Designing a small helical binder for a Streptomyces STAS domain

Our target is a STAS domain-containing protein from Streptomyces, or possibly one domain of it. The site is a mostly helical surface that mixes hydrophobic and polar side chains.

Here is the target: MTSPTSQDSSPGSLPVITPHGEFDYQTVPLLQTQIDTAVAIHGGVILDATDIAFTDSVFLTMLLATHQRSRLRIVNPSPKLARLLSTYGVDQVLHIYPTVHAARNA

And here is the starting design, an 87-residue minibinder: PTKEEATESVISIYNILKRMLNSAKEKLKDKEDKLEAVRDLRYTIKQLGEMIEENAKIADKEVAEEYLQKLKDLRKELEDWHKEILN

Structure prediction before any mutation:
Amino acid sequence: MTSPTSQDSSPGSLPVITPHGEFDYQTVPLLQTQIDTAVAIHGGVILDATDIAFTDSVFLTMLLATHQRSRLRIVNPSPKLARLLSTYGVDQVLHIYPTVHAARNA
Amino acid sequence: PTKEEATESVISIYNILKRMLNSAKEKLKDKEDKLEAVRDLRYTIKQLGEMIEENAKIADKEVAEEYLQKLKDLRKELEDWHKEILN
Repeated sequence: MTSPTSQDSSPGSLPVITPHGEFDYQTVPLLQTQIDTAVAIHGGVILDATDIAFTDSVFLTMLLATHQRSRLRIVNPSPKLARLLSTYGVDQVLHIYPTVHAARNA
Repeated sequence: PTKEEATESVISIYNILKRMLNSAKEKLKDKEDKLEAVRDLRYTIKQLGEMIEENAKIADKEVAEEYLQKLKDLRKELEDWHKEILN
């Protein structure tokens, strides 16, 4: 179960969502709901992408739409996800960091 | 966003969409995989196309006009590809 967690107790810190597994047309809407809730409350979200196994264009669409309307920070995408982002140039639009710590200090 | 930011967004989002469509057309061989890609791309082009249209209201006028036409052409390209898959 993915949930926002705070690794920093400072007021206004962006919540961290740590999704696990595969994300496609069927599962992206559930993650989208978590992200939308965090954005509504906090104005943004840190998405820890360490354990994201499979993604497609629906997932990338969610990321780009979230980026457009809030503060979205992506942490530690797998080599496979990083390659996909680079292939389409999505990494030129998104804010990507190696660690949650780096994402918070940006 | 500023005019410069909106202009950059129009261009970059369109290029992302074009690369996604090109990749699917080039890499997918199986009919069922192609049909799934068409469904996903139709959704993606609808969502990101709305972002292009919104930014085009602010963007450089000449760039906006060019890329709104490109977006229209991209939608047609997807539907033409769908027809090819069904034939």

Every structure and binding effect here is a computer prediction, not a measurement. Each design alters the best binder so far, which we call the baseline, and is compared with it. I mark the target's residues as such; all others belong to the binder.

We begin with Ile16Met and Asp40Glu. Ile16, on helix 1, rests against target Leu64, Tyr88, Gly89 and Val90. Asp40, on helix 2, touches target Val58 near the like-charged target Asp56. The predicted effect is strongly negative, and the binder cannot be placed reliably. Both side chains grow longer and may no longer fit, but we have no contacts to check.

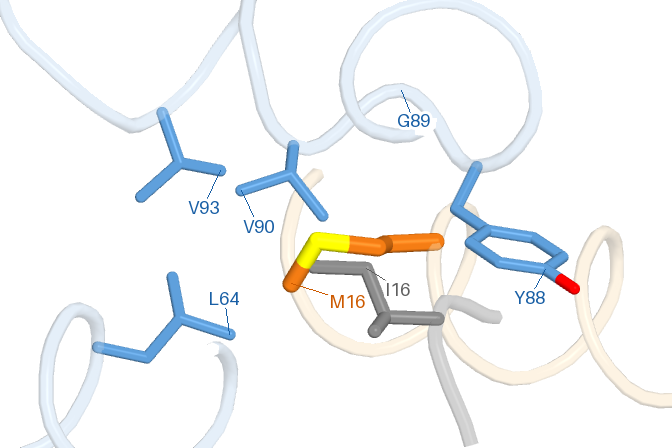
Ile16Met near target Leu64, Tyr88 and Val90, with the old side chain gray, the new one orange and target residues blue. Throughout, dashed lines are the polar contacts of just the one model drawn; some don't hold up in repeat predictions, and the text doesn't count them.

Next come Arg19Ser and Met20Leu, on helix 1. Arg19 lies against target Tyr88 and hydrogen-bonds to its backbone, while Met20 reaches target Ser57, Leu60 and Tyr88. This pair has a large negative predicted effect. Ser19 only grazes the target, and Leu20 misses target Leu60, suggesting that both lack reach.

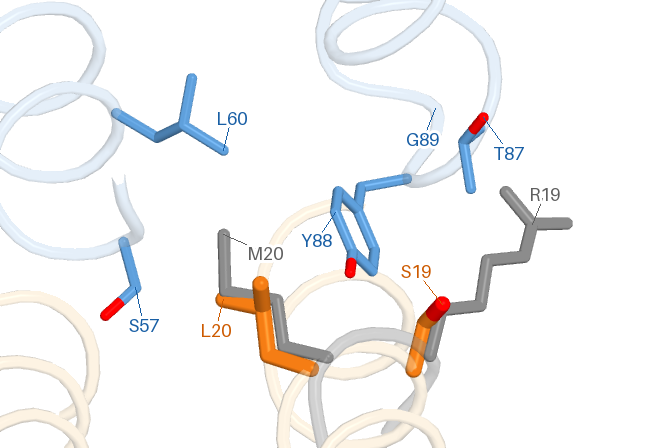
Arg19Ser and Met20Leu with target Ser57, Leu60, Thr87 and Tyr88.

Now we pair Arg19Ser with Leu48Ile. Arg19 holds target Tyr88, and Leu48, on helix 2, meets target Thr61 and Leu64. The prediction is strongly negative. The hydrogen bond goes and Ile48 loses target Leu64, although Ile13 picks up target Gln68. Branching nearer the backbone may make isoleucine a poorer fit, but the serine could explain the loss.

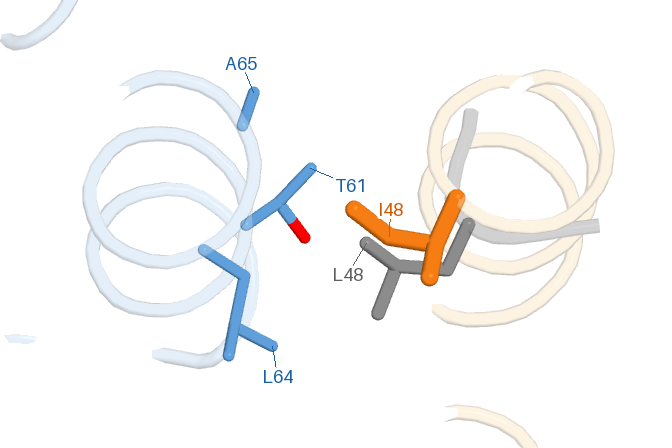
Leu48Ile beside target Thr61, Leu64 and Ala65.

Arg19Ile replaces the same partner of target Tyr88, while Arg39Thr alters a helix 2 residue touching target Tyr25. Here the predicted effect is negative. Thr39 makes no lasting contact, and Ile19 stays against target Tyr88 without the hydrogen bond. Isoleucine can probably stand in for arginine's hydrocarbon stem, but not its polar tip.

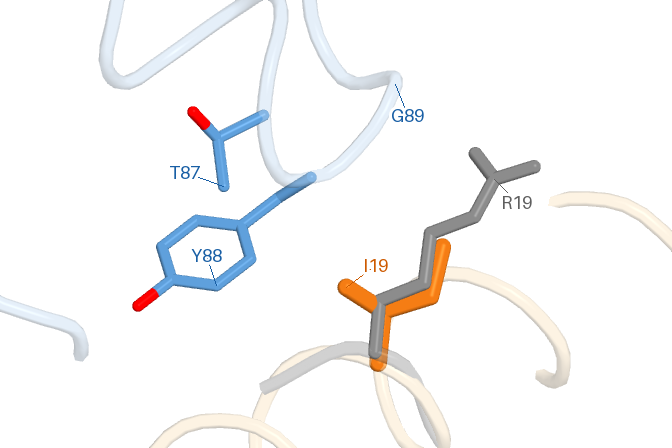
Arg19Ile with target Thr87, Tyr88 and Gly89.

Consider Ile16Val with Met20Gln. Between them, the original residues cover target Leu60, Leu64, Tyr88 and Val90. The effect is predicted to be strongly negative, with no dependable pose. Plausibly, shrinking one side chain and making the other polar leaves this hydrophobic patch poorly covered.

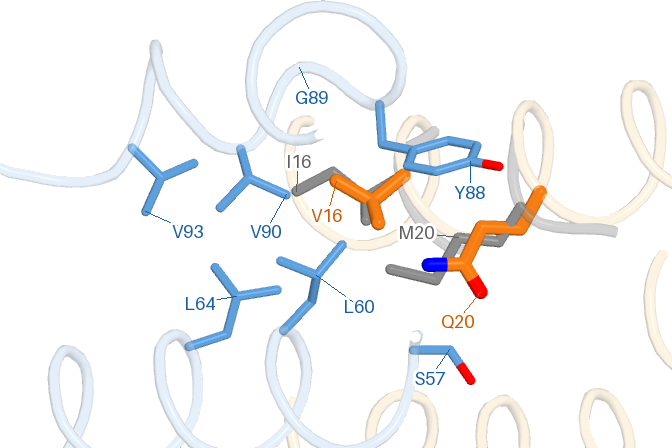
Ile16Val and Met20Gln among target Leu60, Leu64, Tyr88 and Val90.

Another design combines Arg19Ser and Asp40Pro, at residues touching target Tyr88 and Val58, respectively. We get a large negative predicted effect. Ser19 does keep target Tyr88 and bonds to the backbone of target Thr87, but Pro40 merely brushes target Ser57 and Val58. Proline lacks a backbone amide hydrogen and may disturb helix 2.

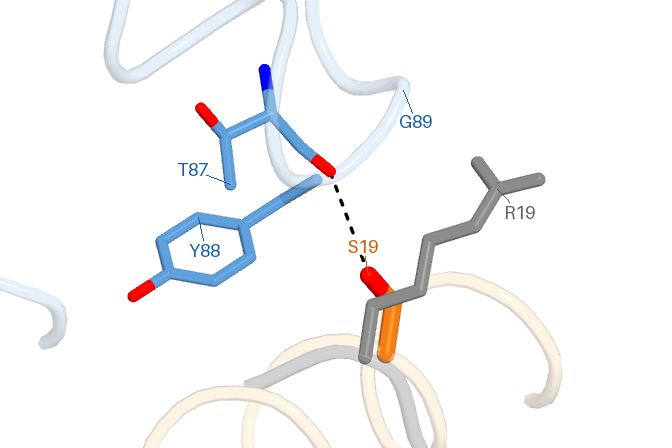
Arg19Ser beside target Thr87, Tyr88 and Gly89.

Met20Tyr and Ser23Tyr put aromatic rings on helix 1, where Met20 spans target Ser57, Leu60 and Tyr88, and Ser23 meets that same tyrosine. Their predicted effect is strongly negative. Both rings touch target Tyr88, and Tyr23 adds target Thr87, but position 20 loses its other partners. The rings may be too bulky to seat closely.

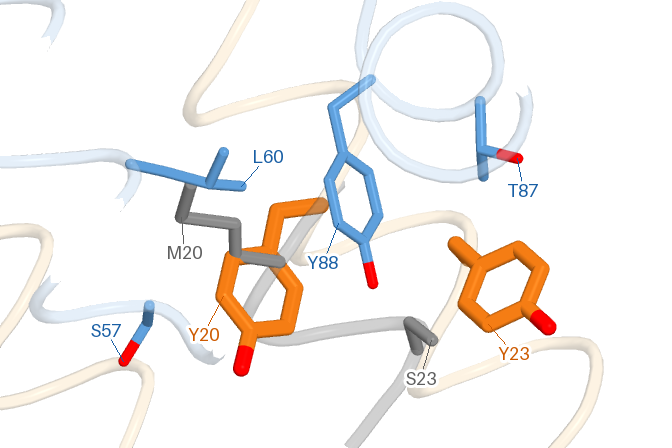
Met20Tyr and Ser23Tyr with target Ser57, Leu60, Thr87 and Tyr88.

We turn to Thr44Val and Asp80Glu. Thr44, on helix 2, hydrogen-bonds to target Thr61; Asp80, on helix 3, has no lasting target contact. The predicted effect is strongly positive, and both changes enter the baseline. Val44 settles against target Ser57 and Val58, Tyr43 gains target Tyr25, and Glu80 stays out of contact. Trading a hydroxyl for a methyl group may improve packing, though we cannot separate the two changes.

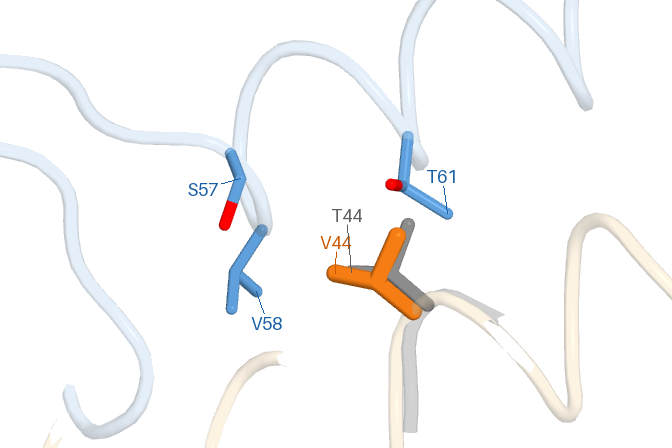
Thr44Val beside target Ser57, Val58 and Thr61.

On that baseline come Ser12Phe and Asn15Asp, both on helix 1. Ser12 just brushes target Val93, and Asn15 has no regular partner on the target. The predicted effect is positive, so these are carried forward too. Phe12 lies against target His67 and Gln68, while Asp15 remains unengaged. The binder also shifts: Ser9 hydrogen-bonds to target Gln68, Ile13 touches it, and Ile16 trades target Tyr88, Gly89 and Val90 for target Val93. The broad ring probably offers a new anchor.

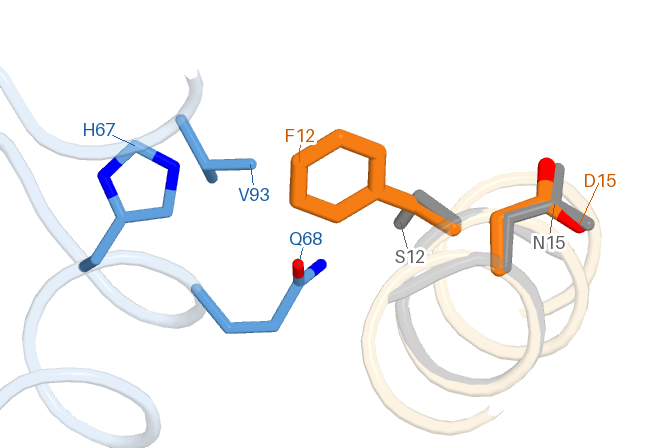
Ser12Phe and Asn15Asp with target His67, Gln68 and Val93, the old binder overlaid on the new pose.

Leu41Val and Val44Ser take us to helix 2. In this pose, Leu41 meets target Tyr88, and Val44 only skims target Ser57, Thr61 and Leu64. The predicted effect is about neutral, and the baseline stands. Val41 keeps the tyrosine contact, and Ser44 hydrogen-bonds to target Thr61. Asp40 gains a bond to target Ser57, while Met20 loses target Val90. Gains and losses may cancel, and position 44 apparently need not be hydrophobic here.

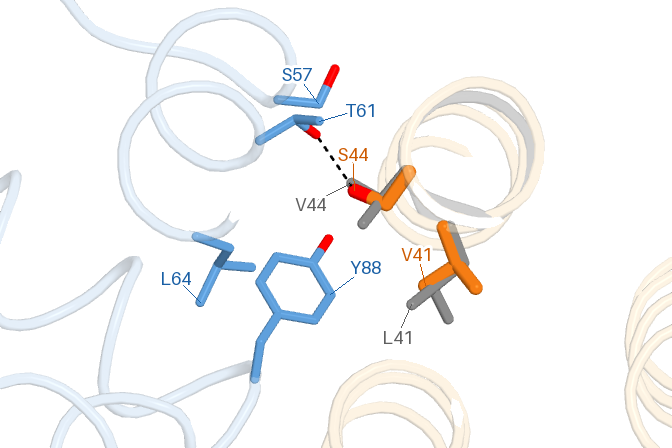
Leu41Val and Val44Ser with target Ser57, Thr61, Leu64 and Tyr88.

On the same helix we have Tyr43Phe and Gln47Met. Tyr43 covers target Ser57, Val58 and Thr61, and Gln47 also touches that threonine. The prediction is strongly negative, and no trustworthy pose emerges. Both changes remove polar groups, which this partly polar surface may prefer, but there are no contacts to confirm it.

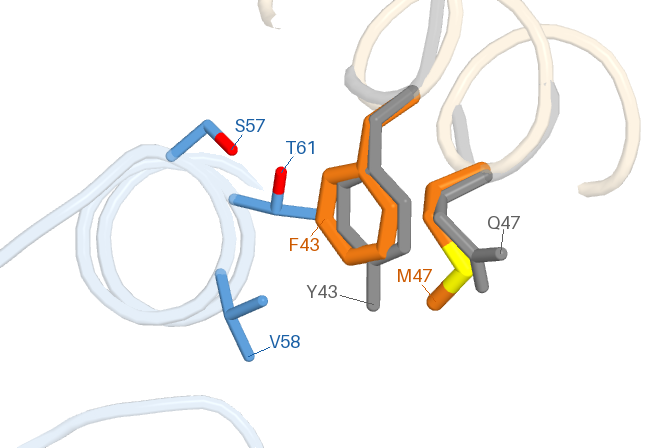
Tyr43Phe and Gln47Met overlaid on the earlier pose, with target Ser57, Val58 and Thr61.

Now take Val10Ile and Phe12Ser. Val10, on helix 1, has no consistent target contact, while Phe12 rests on target His67 and Gln68. The predicted effect is negative. Ile10 remains unengaged, Ser12 grazes target Val93, and the binder slides back: Ser9 and Ile13 release target Gln68, and Ile16 regains its earlier partners. Since Asp15 is still present, this points to the ring as the main support of the shifted pose.

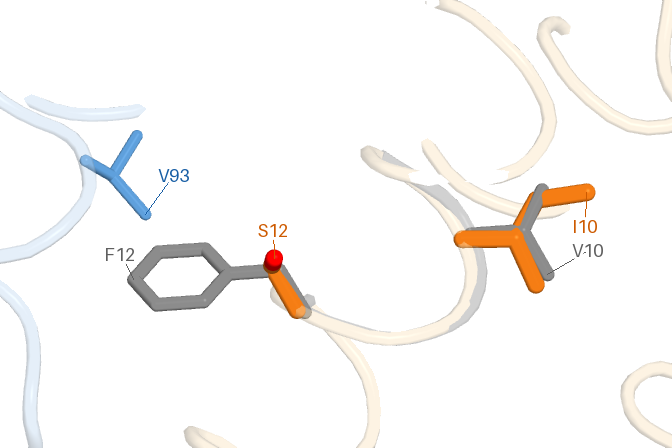
Val10Ile and Phe12Ser with target Val93, the old binder overlaid on the new pose.

Ile13Leu and Leu28Ser alter a helix 1 contact with target Gln68 and a loop contact with target Thr87. Their predicted effect is essentially neutral, so neither is kept. Leu13 still meets target Gln68, whereas Ser28 lets go. Leucine seems an adequate substitute, and the loop contact looks dispensable.

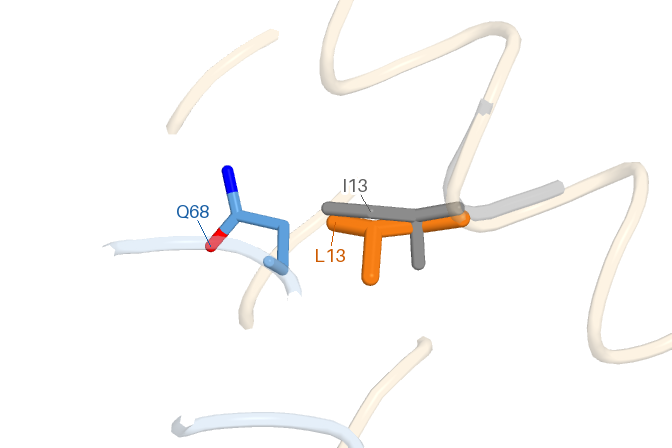
Ile13Leu beside target Gln68.

With Ala37Tyr and Leu41Trp, we enlarge two helix 2 residues that flank target Tyr88. A large negative effect is predicted. Tyr37 still touches it, but Trp41, Ala24 and Asp40 no longer do, and Arg19 loses its bond to the backbone of target Gly89. The likely problem is crowding of the space that receives the target's tyrosine.

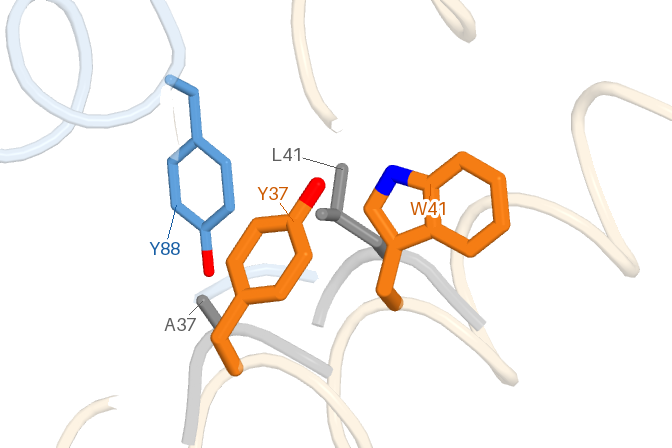
Ala37Tyr and Leu41Trp around target Tyr88.

Further along helix 2 are Leu48Lys and Asn55Tyr. Leu48 now sits on target Leu64 and Ala65, and Asn55 makes no lasting contact. The predicted effect is strongly negative. Lys48 scarcely reaches target Thr61, Tyr55 finds no partner, and Arg19, Met20 and Lys27 lose contacts. A charged group is probably ill suited to this hydrophobic spot.

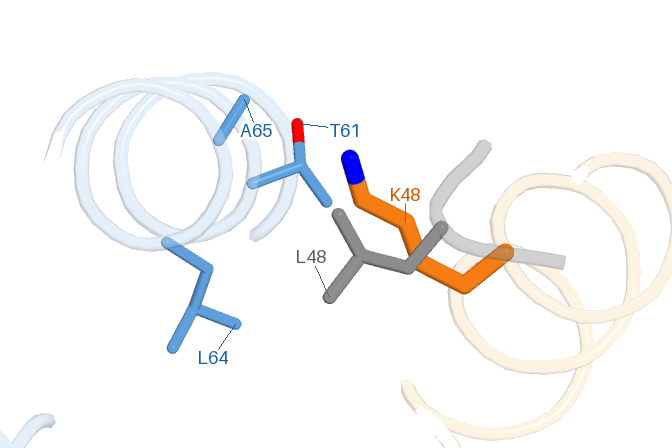
Leu48Lys with target Thr61, Leu64 and Ala65.

Next we look at Ile16Ser and Ser23Glu. Ile16 contacts target Leu64 and Val93; Ser23 touches target Tyr88 and hydrogen-bonds to the backbone of target Thr87 and Gly89. The prediction comes out negative. Ser16 only skims target Val93, Glu23 lies against target Tyr88 and Gly89 without those bonds, and Arg19 loses its backbone bond too. Lost hydrophobic cover and lost hydrogen bonding could both contribute.

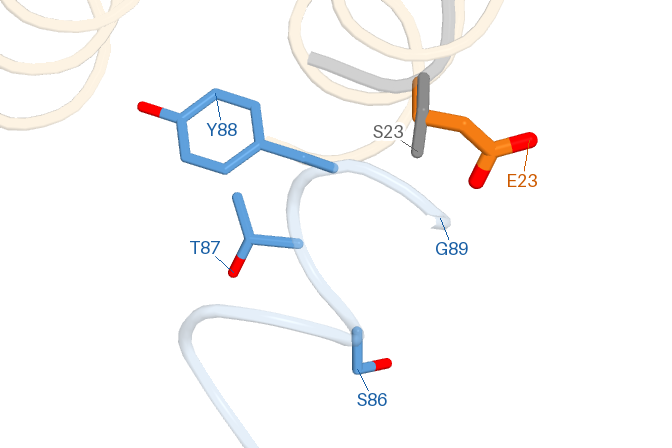
Ser23Glu beside target Ser86, Thr87, Tyr88 and Gly89.

Leu41Phe and Gln47Ser change the partners of target Tyr88 and Thr61, respectively. This design has a negative predicted effect. Phe41 keeps the tyrosine contact but Asp40 loses it, and Ser47 hardly reaches the threonine, though Leu48 now does. The ring may crowd its neighbors, and serine may be too short.

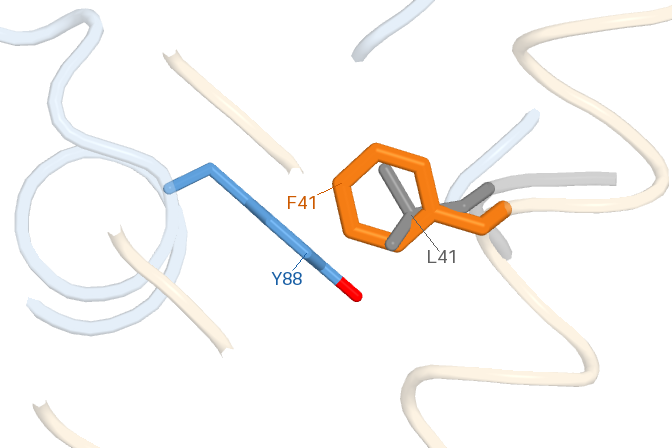
Leu41Phe beside target Tyr88.

Now Ser23Glu comes with Asp40Tyr. Ser23 bonds to the target backbone, while Asp40 touches target Ser57 and hydrogen-bonds to target Tyr88. The predicted effect is negative. Yet Tyr40 makes extensive contact, bonding to the backbone of target Asp56 and Ser57 and reaching target Leu60, Leu84 and Tyr88. Those gains apparently fail to repay the hydrogen bonds that Ser23 and Asp40 supplied.

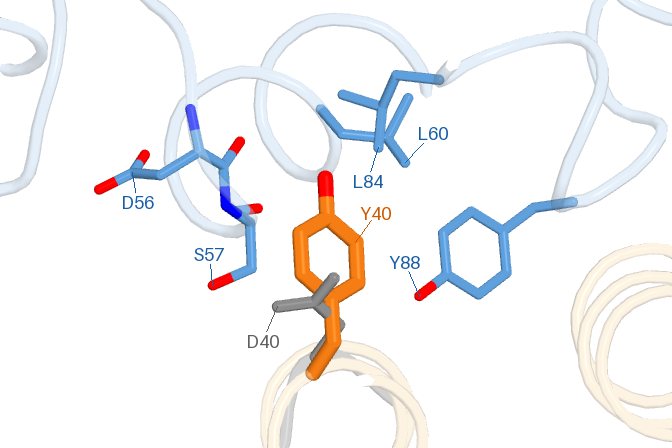
Asp40Tyr among target Asp56, Ser57, Leu60, Leu84 and Tyr88.

Phe12His and Lys27Asn both fall on helix 1. Phe12 meets target His67 and Gln68; Lys27 touches target Thr87 and bonds to the backbone of target Ser86. The effect is predicted to be strongly negative. His12 merely brushes target Gln92 and Val93, Asn27 disengages, and the pose shifts, pulling Ser9 and Ile13 off target Gln68. The smaller, more polar ring seems unable to replace phenylalanine, and asparagine probably lacks lysine's reach.

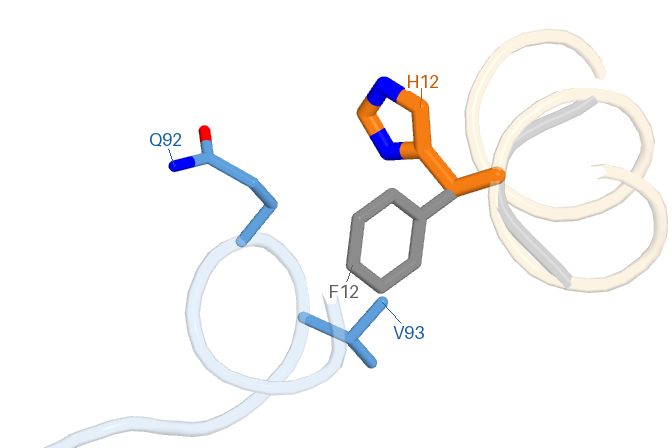
Phe12His with target Gln92 and Val93, the old binder overlaid on the new pose.

The best design overall carries Ser12Phe, Asn15Asp, Thr44Val and Asp80Glu. Relative to the start, their predicted effect is strongly positive, and the interface is modelled with confidence.

Here is its sequence: PTKEEATESVIFIYDILKRMLNSAKEKLKDKEDKLEAVRDLRYVIKQLGEMIEENAKIADKEVAEEYLQKLKDLRKELEEWHKEILN

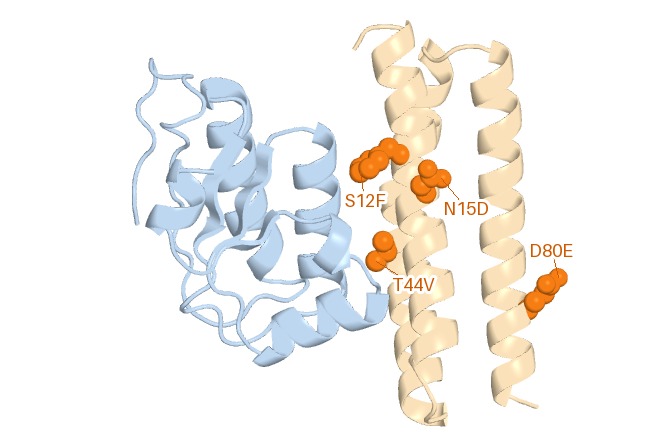
The final complex, with the target pale blue, the binder pale orange and the changed side chains as orange spheres.

So what does this target want? The changes come in pairs, so preferences at single positions are inferences. The predictions favor hydrophobic side chains with enough reach, namely Ile16, Met20 and Leu48, over the patch around target Leu60 and Leu64. They also favor phenylalanine at binder position 12 against target His67 and Gln68, supported by Ser9 and by isoleucine or leucine at 13.

Around target Tyr88, they favor a close fit with room for its ring: small Ser23 and Ala37, leucine or valine at 41, and a hydrogen bond from Asp40. Ser23 and the long Arg19 and Lys27 bond to the neighboring target backbone. Near target Thr61, they favor Tyr43 and Gln47, with a small residue at 44, valine in the best design.

They argue against bulky rings crowding target Tyr88, polar or charged groups on the hydrophobic patch, proline within helix 2, and shortening the side chains that reach the target backbone. And extra contact does not guarantee better predicted binding when existing hydrogen bonds are given up for it.